# Refining a minibinder against a Maricaulaceae pyrophosphokinase

The target is 2-amino-4-hydroxy-6-hydroxymethyldihydropteridine pyrophosphokinase from Maricaulaceae.

Target sequence: MSIYIAFGSNQALGNIQPAGLLCEAARTLNASGVALRARSSLWRSPAWPDPQDPAYVNAVARVETAKAPAELLDCLHAIEAQLGRARAHRNAPRTLDLDIIDFDGLLSDGMPGPVLPHPRASQRAFVLLPLREIAPDWIHPATGQGIDRLVGALAPGDVAATKIIGPFGETR

Starting binder: SLLEDIELAREVARKILKEEGYESFYMERKRRRNKKGDITFLVYFYKDGKLIPREVNIKDYFKQ

Modelled complex:
């Protein structure tokens, strides 16, 4: 039974830099009944699709919660709005992205409800590398592939460009 | 195949969702068999903050 959430930011919110936003998001999640049980390091990755945009800070956490998948998604959206200035609707860079990677290995096509597992996580070094750090035995719920195989299928340049930059706040 | 069986179970679950007024459903990937040997999947139906587990039999797809 494991729930994994991806964190990402490449924009400051006032004086709060992207790493601080991830830490604030983690703190807000804990306060909302979504307990972080493990955290990856903070990782830095190039922006996509335009690498000239500011680089991202990324992390993954394993969480525990009594929330159903739809309720967890609503919680993540509320935190994004709280920390991301809810008015950024014009293709402005997002200050904070929170995604459900995997919710207890459950499948959903999102009609209705959240899509499970995340439809693009297995194609993203900035998700798979921090996920592997805390879940080296992770199995993709839809394909049954182990995480080392998934990382091996990524573009080598994407993997090489995604690097640990420091601890993700205080654990425990 | 497993993917075909998942899609059949998904369609059965979608019908149950509509008929019984559930808000969403989430299913396990693991293929199961009941005592008769039918292929089933464990599906969690969501309503009013609760997940209700049910075994969904893919044969029910053909009972239209």
């Amino acid at each position: 039974m494991s729930i994994y959430i991806a964190f990402g930011s490449n924009q400051a919110l006032g004086n709060i830099q992207p790493a601080g936003l991830l830490c604030e998001a983690a703190r807000t999640l804990n306060a909302s009944g979504v307990a972080l049980r493990a955290r990856s390091s903070l990782w830095r990755s190039p922006a996509w699709p335009d690498p000239q945009d500011p680089a991202y800070v990324n992390a993954v956490a394993r969480v525990e919660t009594a929330k159903a998948p739809a309720e967890l998604l609503d919680c993540l959206h509320a935190i994004e709005a709280q920390l991301g200035r809810a008015r950024a609707h014009r293709n402005a860079p997002r200050t904070l992205d929170l995604d459900i990677i995997d919710f207890d290995g459950l499948l959903s096509d999102g009609m209705p409800g959240p899509v499970l597992p995340h439809p693009r996580a297995s194609q993203r070094a900035f998700v798979l590398l921090p996920l592997r750090e805390i879940a080296p035995d992770w199995i993709h719920p839809a394909t049954g592939q182990g995480i080392d195989r998934l990382v091996g299928a990524l573009a080598p340049g994407d993997v090489a460009a995604t690097k640990i930059i420091g601890p993700f706040g205080e654990t425990r | 195949s497993l993917l075909e069986d998942i899609e059949l179970a998904r369609e059965v679950a979608r019908k149950i969702l509509k008929e019984e007024g559930y808000e969403s459903f989430y299913m396990e990937r693991k293929r199961r068999r009941n005592k008769k040997g039918d292929i089933t999947f464990l599906v969690y139906f969501y309503k009013d903050g609760k997940l209700i587990p049910r075994e969904v039999n893919i044969k029910d797809y053909f009972k239209q």

All structures and effects on binding described here come from computational prediction, not from laboratory measurement.

## The first strand and its neighbors

The first candidate makes the substitution M27L in the binder's first strand, where M27 forms a backbone-to-backbone hydrogen bond with target L107. After M27L, predicted affinity is far lower than for the starting design, which remains the baseline. The candidate cannot be placed reliably on the target, so there are no contacts to explain the loss.

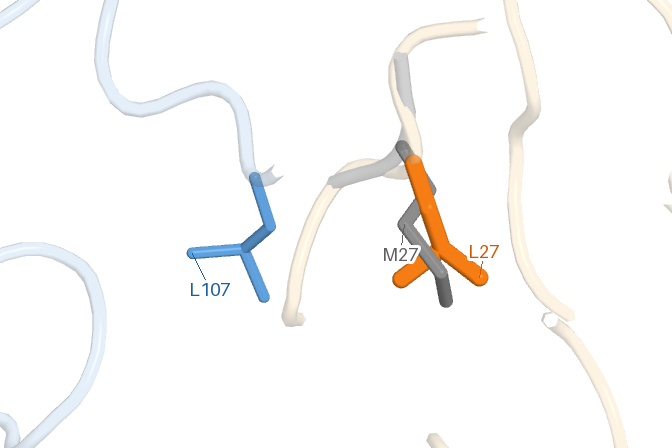
M27L beside target L107, overlaid on the starting pose, with the old side chain gray, the new one orange and the target blue. Dashes in these pictures mark polar contacts in a single prediction; some don't hold up in repeat predictions, and the text doesn't count them.

E28D shortens a binder loop residue that only grazes target L106. The modelled effect on binding is unfavorable. D28 still grazes L106, and binder R29 gains packing against target P141, so the contacts offer no clear cause.

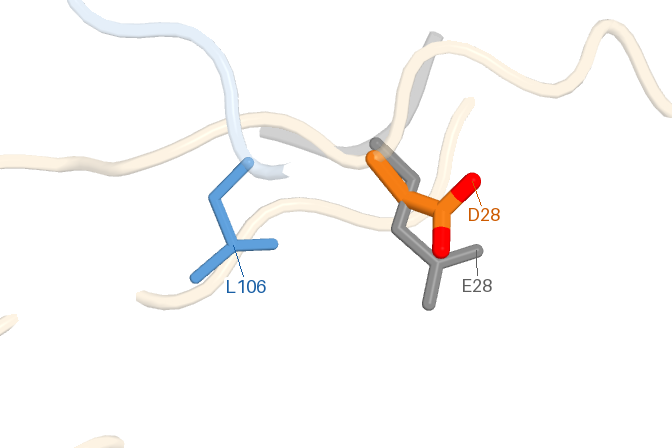
E28D near target L106.

Consider S24T/M27L, which changes binder S24, resting against target P112, together with M27, bonded to target L107. The pair is expected to worsen binding and is dropped. No dependable arrangement of the complex emerges, leaving the role of each substitution unclear.

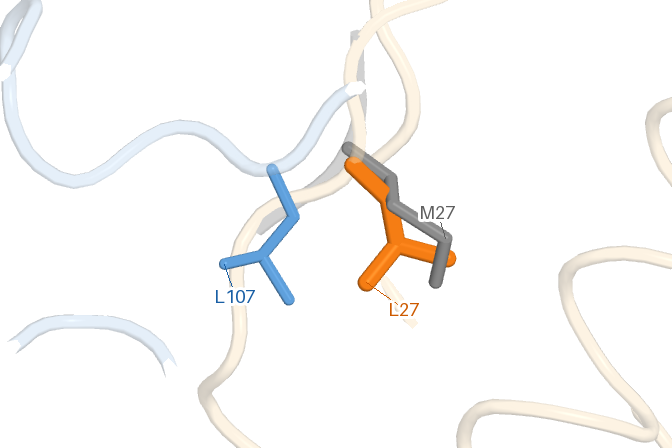
The M27L substitution with target L107.

R10M/S24T changes binder R10, which packs against target D109 from the first helix, and S24, beside target P112. This combination strengthens predicted binding and becomes the baseline.

M10 now lies against target L107, while T24 brushes target S108, G110 and P112. Binder F25 gains a backbone hydrogen bond to target S108, and binder Y26 bonds to the backbone of target A70 but leaves target P114. Binder R29 adds packing on target P141, and binder Y46 loses its hydrogen bond and packing with target E71. A flexible, nonpolar methionine plausibly suits the target's leucine, but neither substitution is tested alone, so the credit cannot be divided.

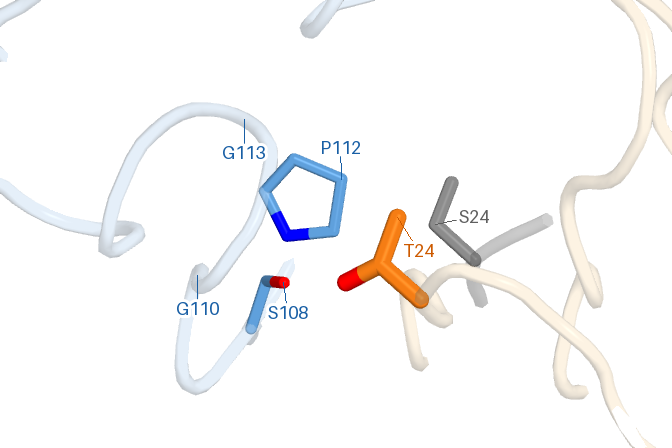
S24T among target S108, G110, P112 and G113.

## The backbone pairing and positions away from the target

M27L is tried alone on the new baseline, where M27 both bonds to the backbone of target L107 and packs against that residue. The thing to know about M27L here is that it greatly weakens the modelled interaction. L27 keeps both contacts, binder M10 adds packing on target S108 and D109, and binder T24 bonds to the backbone of target P112. These contacts do not explain the drop. Branched leucine may fit this strand position less comfortably than unbranched methionine.

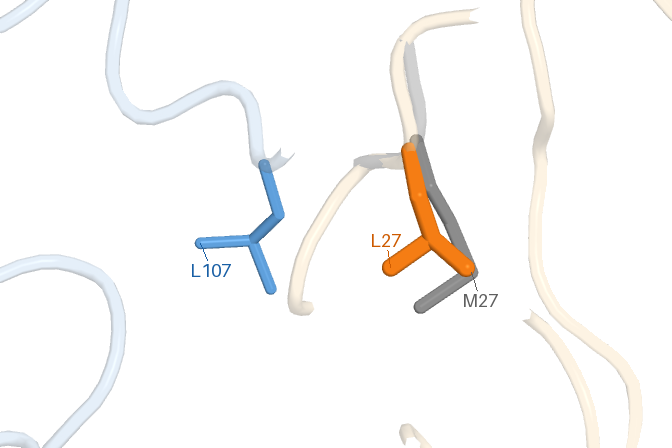
M27L next to target L107.

M27L/E55T joins the same change opposite target L107 to one in the binder's fourth strand, where E55 has no lasting target contact. After both substitutions, computed affinity is much lower. T55 stays out of the interface and L27 retains its contacts, but the backbone bond from binder F25 to target S108 disappears. Given its effect alone, M27L is the likelier cause.

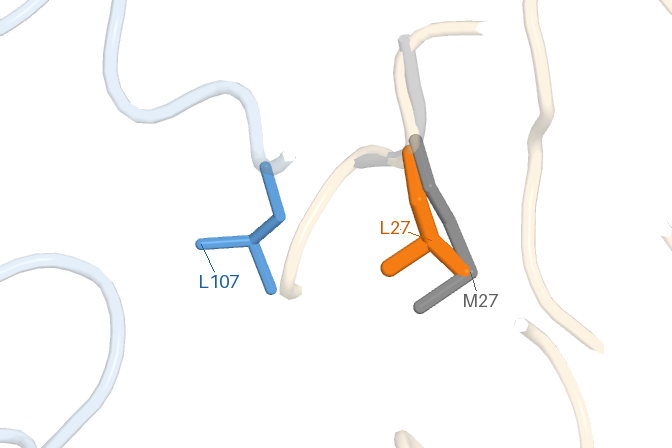
M27L, from the M27L/E55T candidate, with target L107.

L8M alters a residue in the binder's first helix that does not consistently reach the target. The prediction shows essentially no effect, and the baseline keeps L8. M8 is just as uninvolved, which probably explains why this exchange of nonpolar side chains matters little.

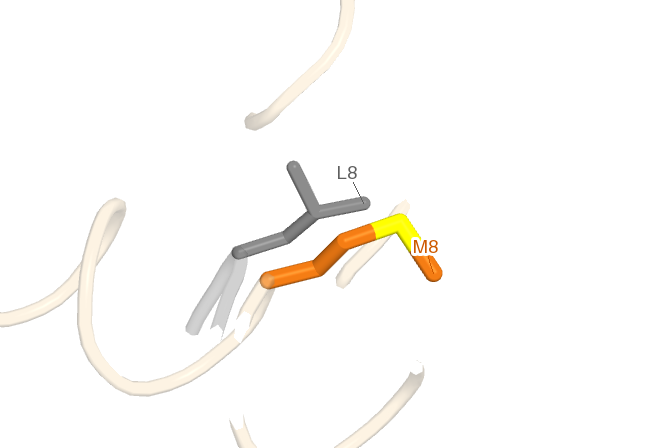
L8M, with no target residue near enough to draw.

Consider Y22F/M27L, which removes the hydroxyl from binder Y22, a loop residue with no regular target partner, and again replaces the methionine against target L107. It is predicted to worsen binding sharply. F22 finds no partner either, L27 preserves its contacts, and binder T24 gains the bond to the backbone of target P112. M27L could account for the loss, so little can be concluded about Y22F.

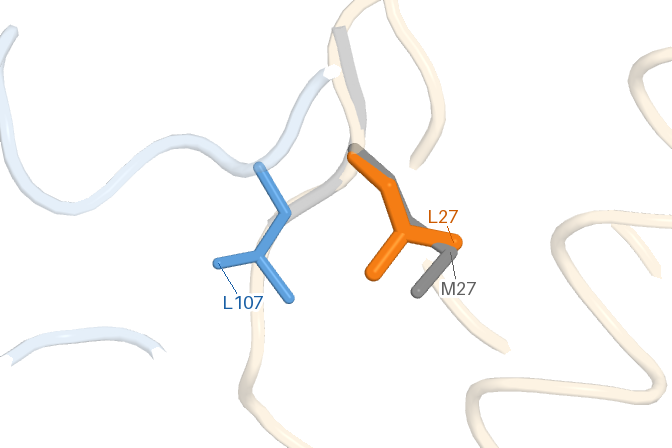
M27L, from the Y22F/M27L candidate, with target L107.

L17A trims a side chain in the binder's first helix that has no persistent contact with the target. This substitution leaves predicted binding about as it is and is not carried forward. A17 also stays clear, suggesting that the interface does not rely on bulk here.

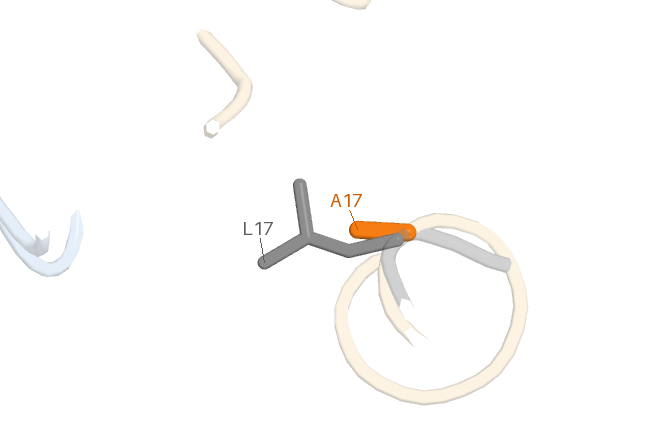
L17A, with no target residue within drawing range.

## Along the target loop from L106 to L116

F25Y/M27L changes two residues in the binder's first strand: F25, with its backbone bond to target S108, and M27, paired with target L107. The main point is that the modelled interaction becomes far weaker. The existing contacts of both positions survive, Y25 adds a hydrogen bond and packing with target D109, and binder T24 bonds to the backbone of target P112. The M27L penalty probably dominates, a reminder that extra hydrogen bonds do not guarantee a better design.

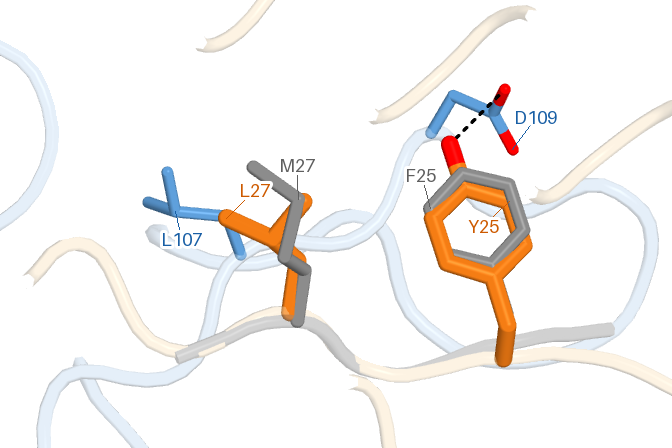
F25Y and M27L with target L107 and D109.

E28V replaces the binder glutamate that skims target L106 with a small nonpolar residue. After E28V, predicted affinity is about the same, and the baseline stands. V28 touches L106 just as lightly. Valine is tolerated here while aspartate was unfavorable on the starting design, so negative charge does not seem to be what this position needs.

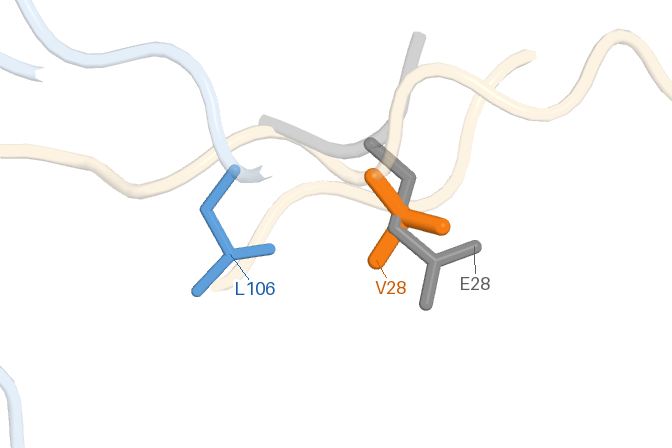
E28V near target L106.

Y26F/M27L combines the change opposite target L107 with removal of the hydroxyl from binder Y26. That tyrosine nestles against target P69, L106, S108 and L116 and hydrogen-bonds to the backbone of target A70. The computed effect is strongly unfavorable, and no trustworthy bound pose is found. Losing the hydroxyl may cost a polar anchor, but M27L is damaging enough alone to obscure the effect of Y26F.

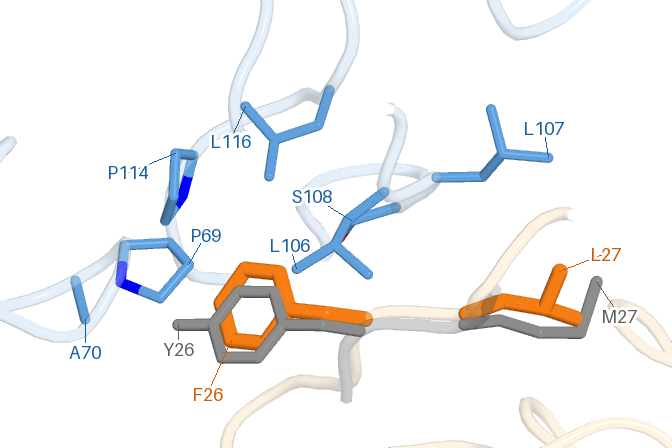
Y26F and M27L with target P69, A70, L106, L107, S108, P114 and L116.

Consider E23I, at a position in the binder's first strand where glutamate leans on target P112. It is expected to leave binding roughly unchanged and is not adopted. I23 leans on the same proline, suggesting that the carbon atoms of either side chain can supply this contact.

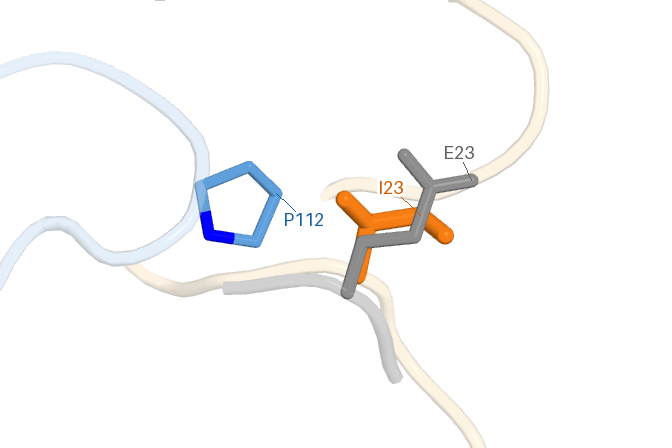
E23I against target P112.

## Around target D109 and A68 to E71

R14D reverses the charge of binder R14, a residue in the first helix that forms a salt bridge with target D109. This substitution greatly weakens predicted binding, and the candidate has no convincing placement on the target. The likely reason is that an attractive charge pair gives way to two acids that repel each other.

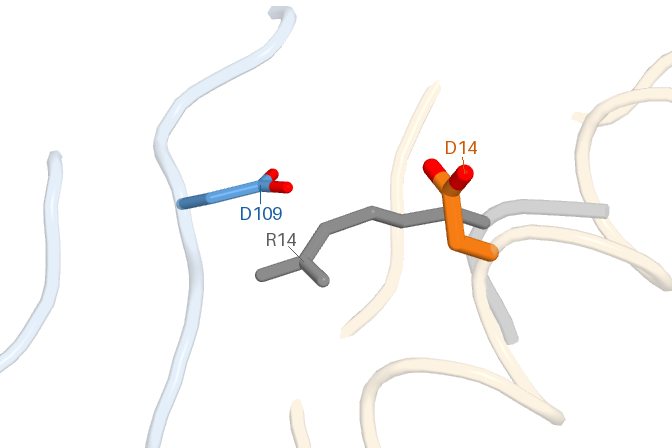
R14D with target D109.

Y46D puts a short acid in the binder's third strand, replacing a tyrosine that packs against target A70. The thing to know about Y46D is that it greatly strengthens the predicted interaction, making this candidate the baseline.

D46 itself only brushes target A68 and A70. Elsewhere, binder T24 packs against target P112 and bonds to its backbone, binder Y26 trades packing on target S108 for P114, and binder M27 stops packing against target L107. Removing the bulky ring may let the first strand settle more favorably, although these shifts alone do not establish the cause.

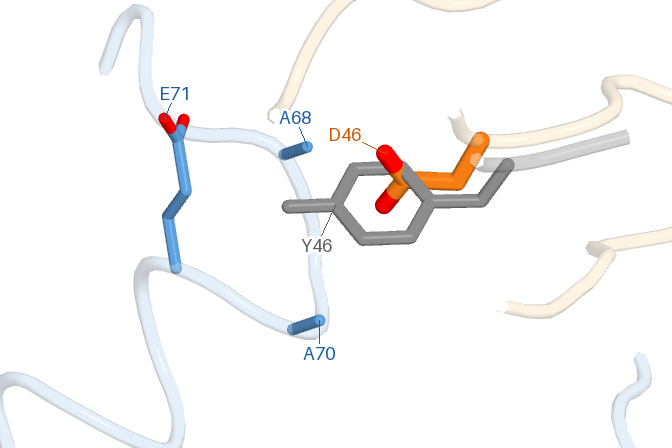
Y46D with target A68, A70 and E71.

D46E adds a methylene group to the binder aspartate that lightly touches target A68 and A70. After D46E, modelled affinity is far lower, so D46 stays. E46 holds no stable target contact. Binder T24 loses its bond to target P112, and binder Y26 loses both its bond to target A70 and its packing on P114. New packing appears between binder L3 and target T143, and between Y26 and target S108. Because the charge is unchanged, side-chain length or geometry probably makes the difference.

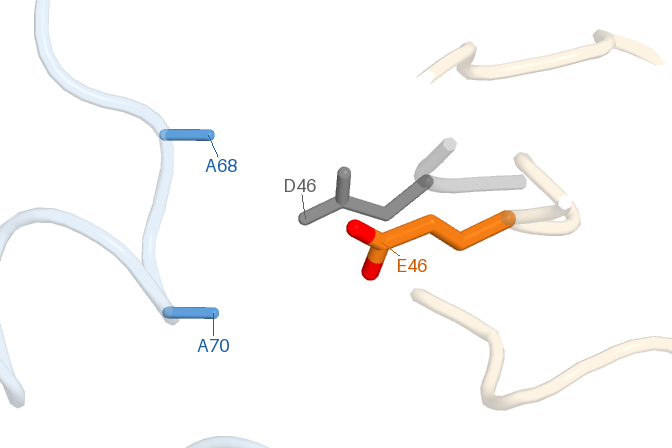
D46E with target A68 and A70.

R14S replaces the binder arginine bridged to target D109 with a small, neutral residue. The predicted effect is strongly unfavorable, and R14 is retained. S14 no longer engages the target, while binder Y26 regains packing on target S108. Serine introduces no charge repulsion, so the missing salt bridge is the simplest explanation covering both R14S and R14D.

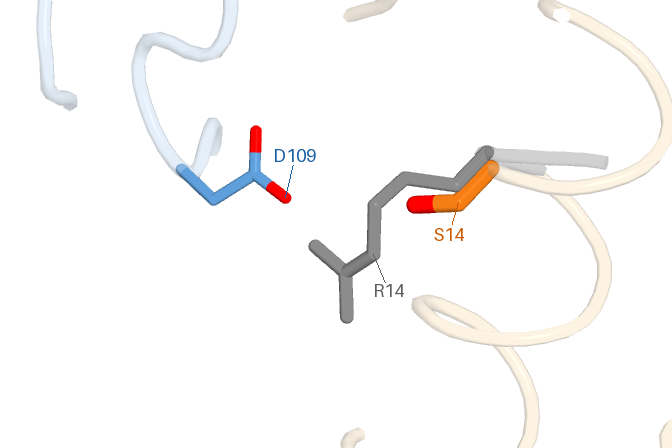
R14S with target D109.

## The interface as a whole

The best design carries R10M/S24T/Y46D. It is predicted to bind far better than the starting design, with a confidently modelled interface.

Final binder: SLLEDIELAMEVARKILKEEGYETFYMERKRRRNKKGDITFLVYFDKDGKLIPREVNIKDYFKQ

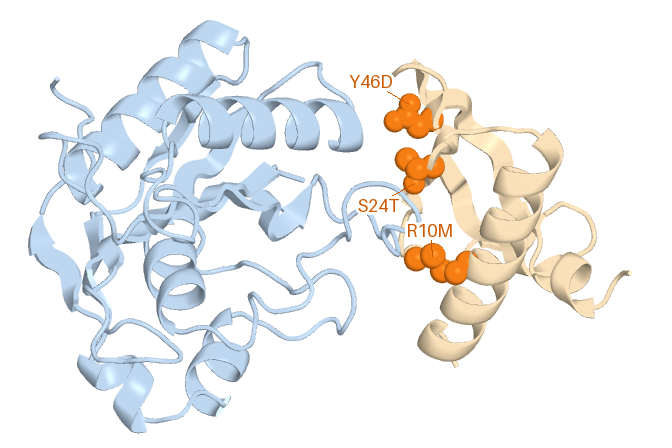
The final complex, with the target pale blue, the binder pale orange and the side chains that differ from the start shown as orange spheres.

The predictions favor a binder strand laid along the target's loop, with backbone hydrogen bonds from binder F25 and M27 to target S108 and L107. On that strand, T24 bonds to and packs against target P112, while Y26 lies against target P69, L106 and P114 and bonds to A70. Nonpolar I6 and M10 on the binder's helix cover target L107. Binder R29 meets target L107 and P141, binder Y44 meets target L106, and binder L51 meets target A68, although these three positions were never varied.

The clearest predicted preferences in the binder are for a long, positive arginine at 14 to pair with target D109, methionine at 27, and a short aspartate at 46. M10 and T24 are supported as a pair. Binder positions 8, 17 and 23 tolerate the substitutions tried, and 28 accepts valine. The predictions argue against leucine at 27, aspartate at 28, the longer glutamate or tyrosine at 46, and giving up the salt bridge at 14.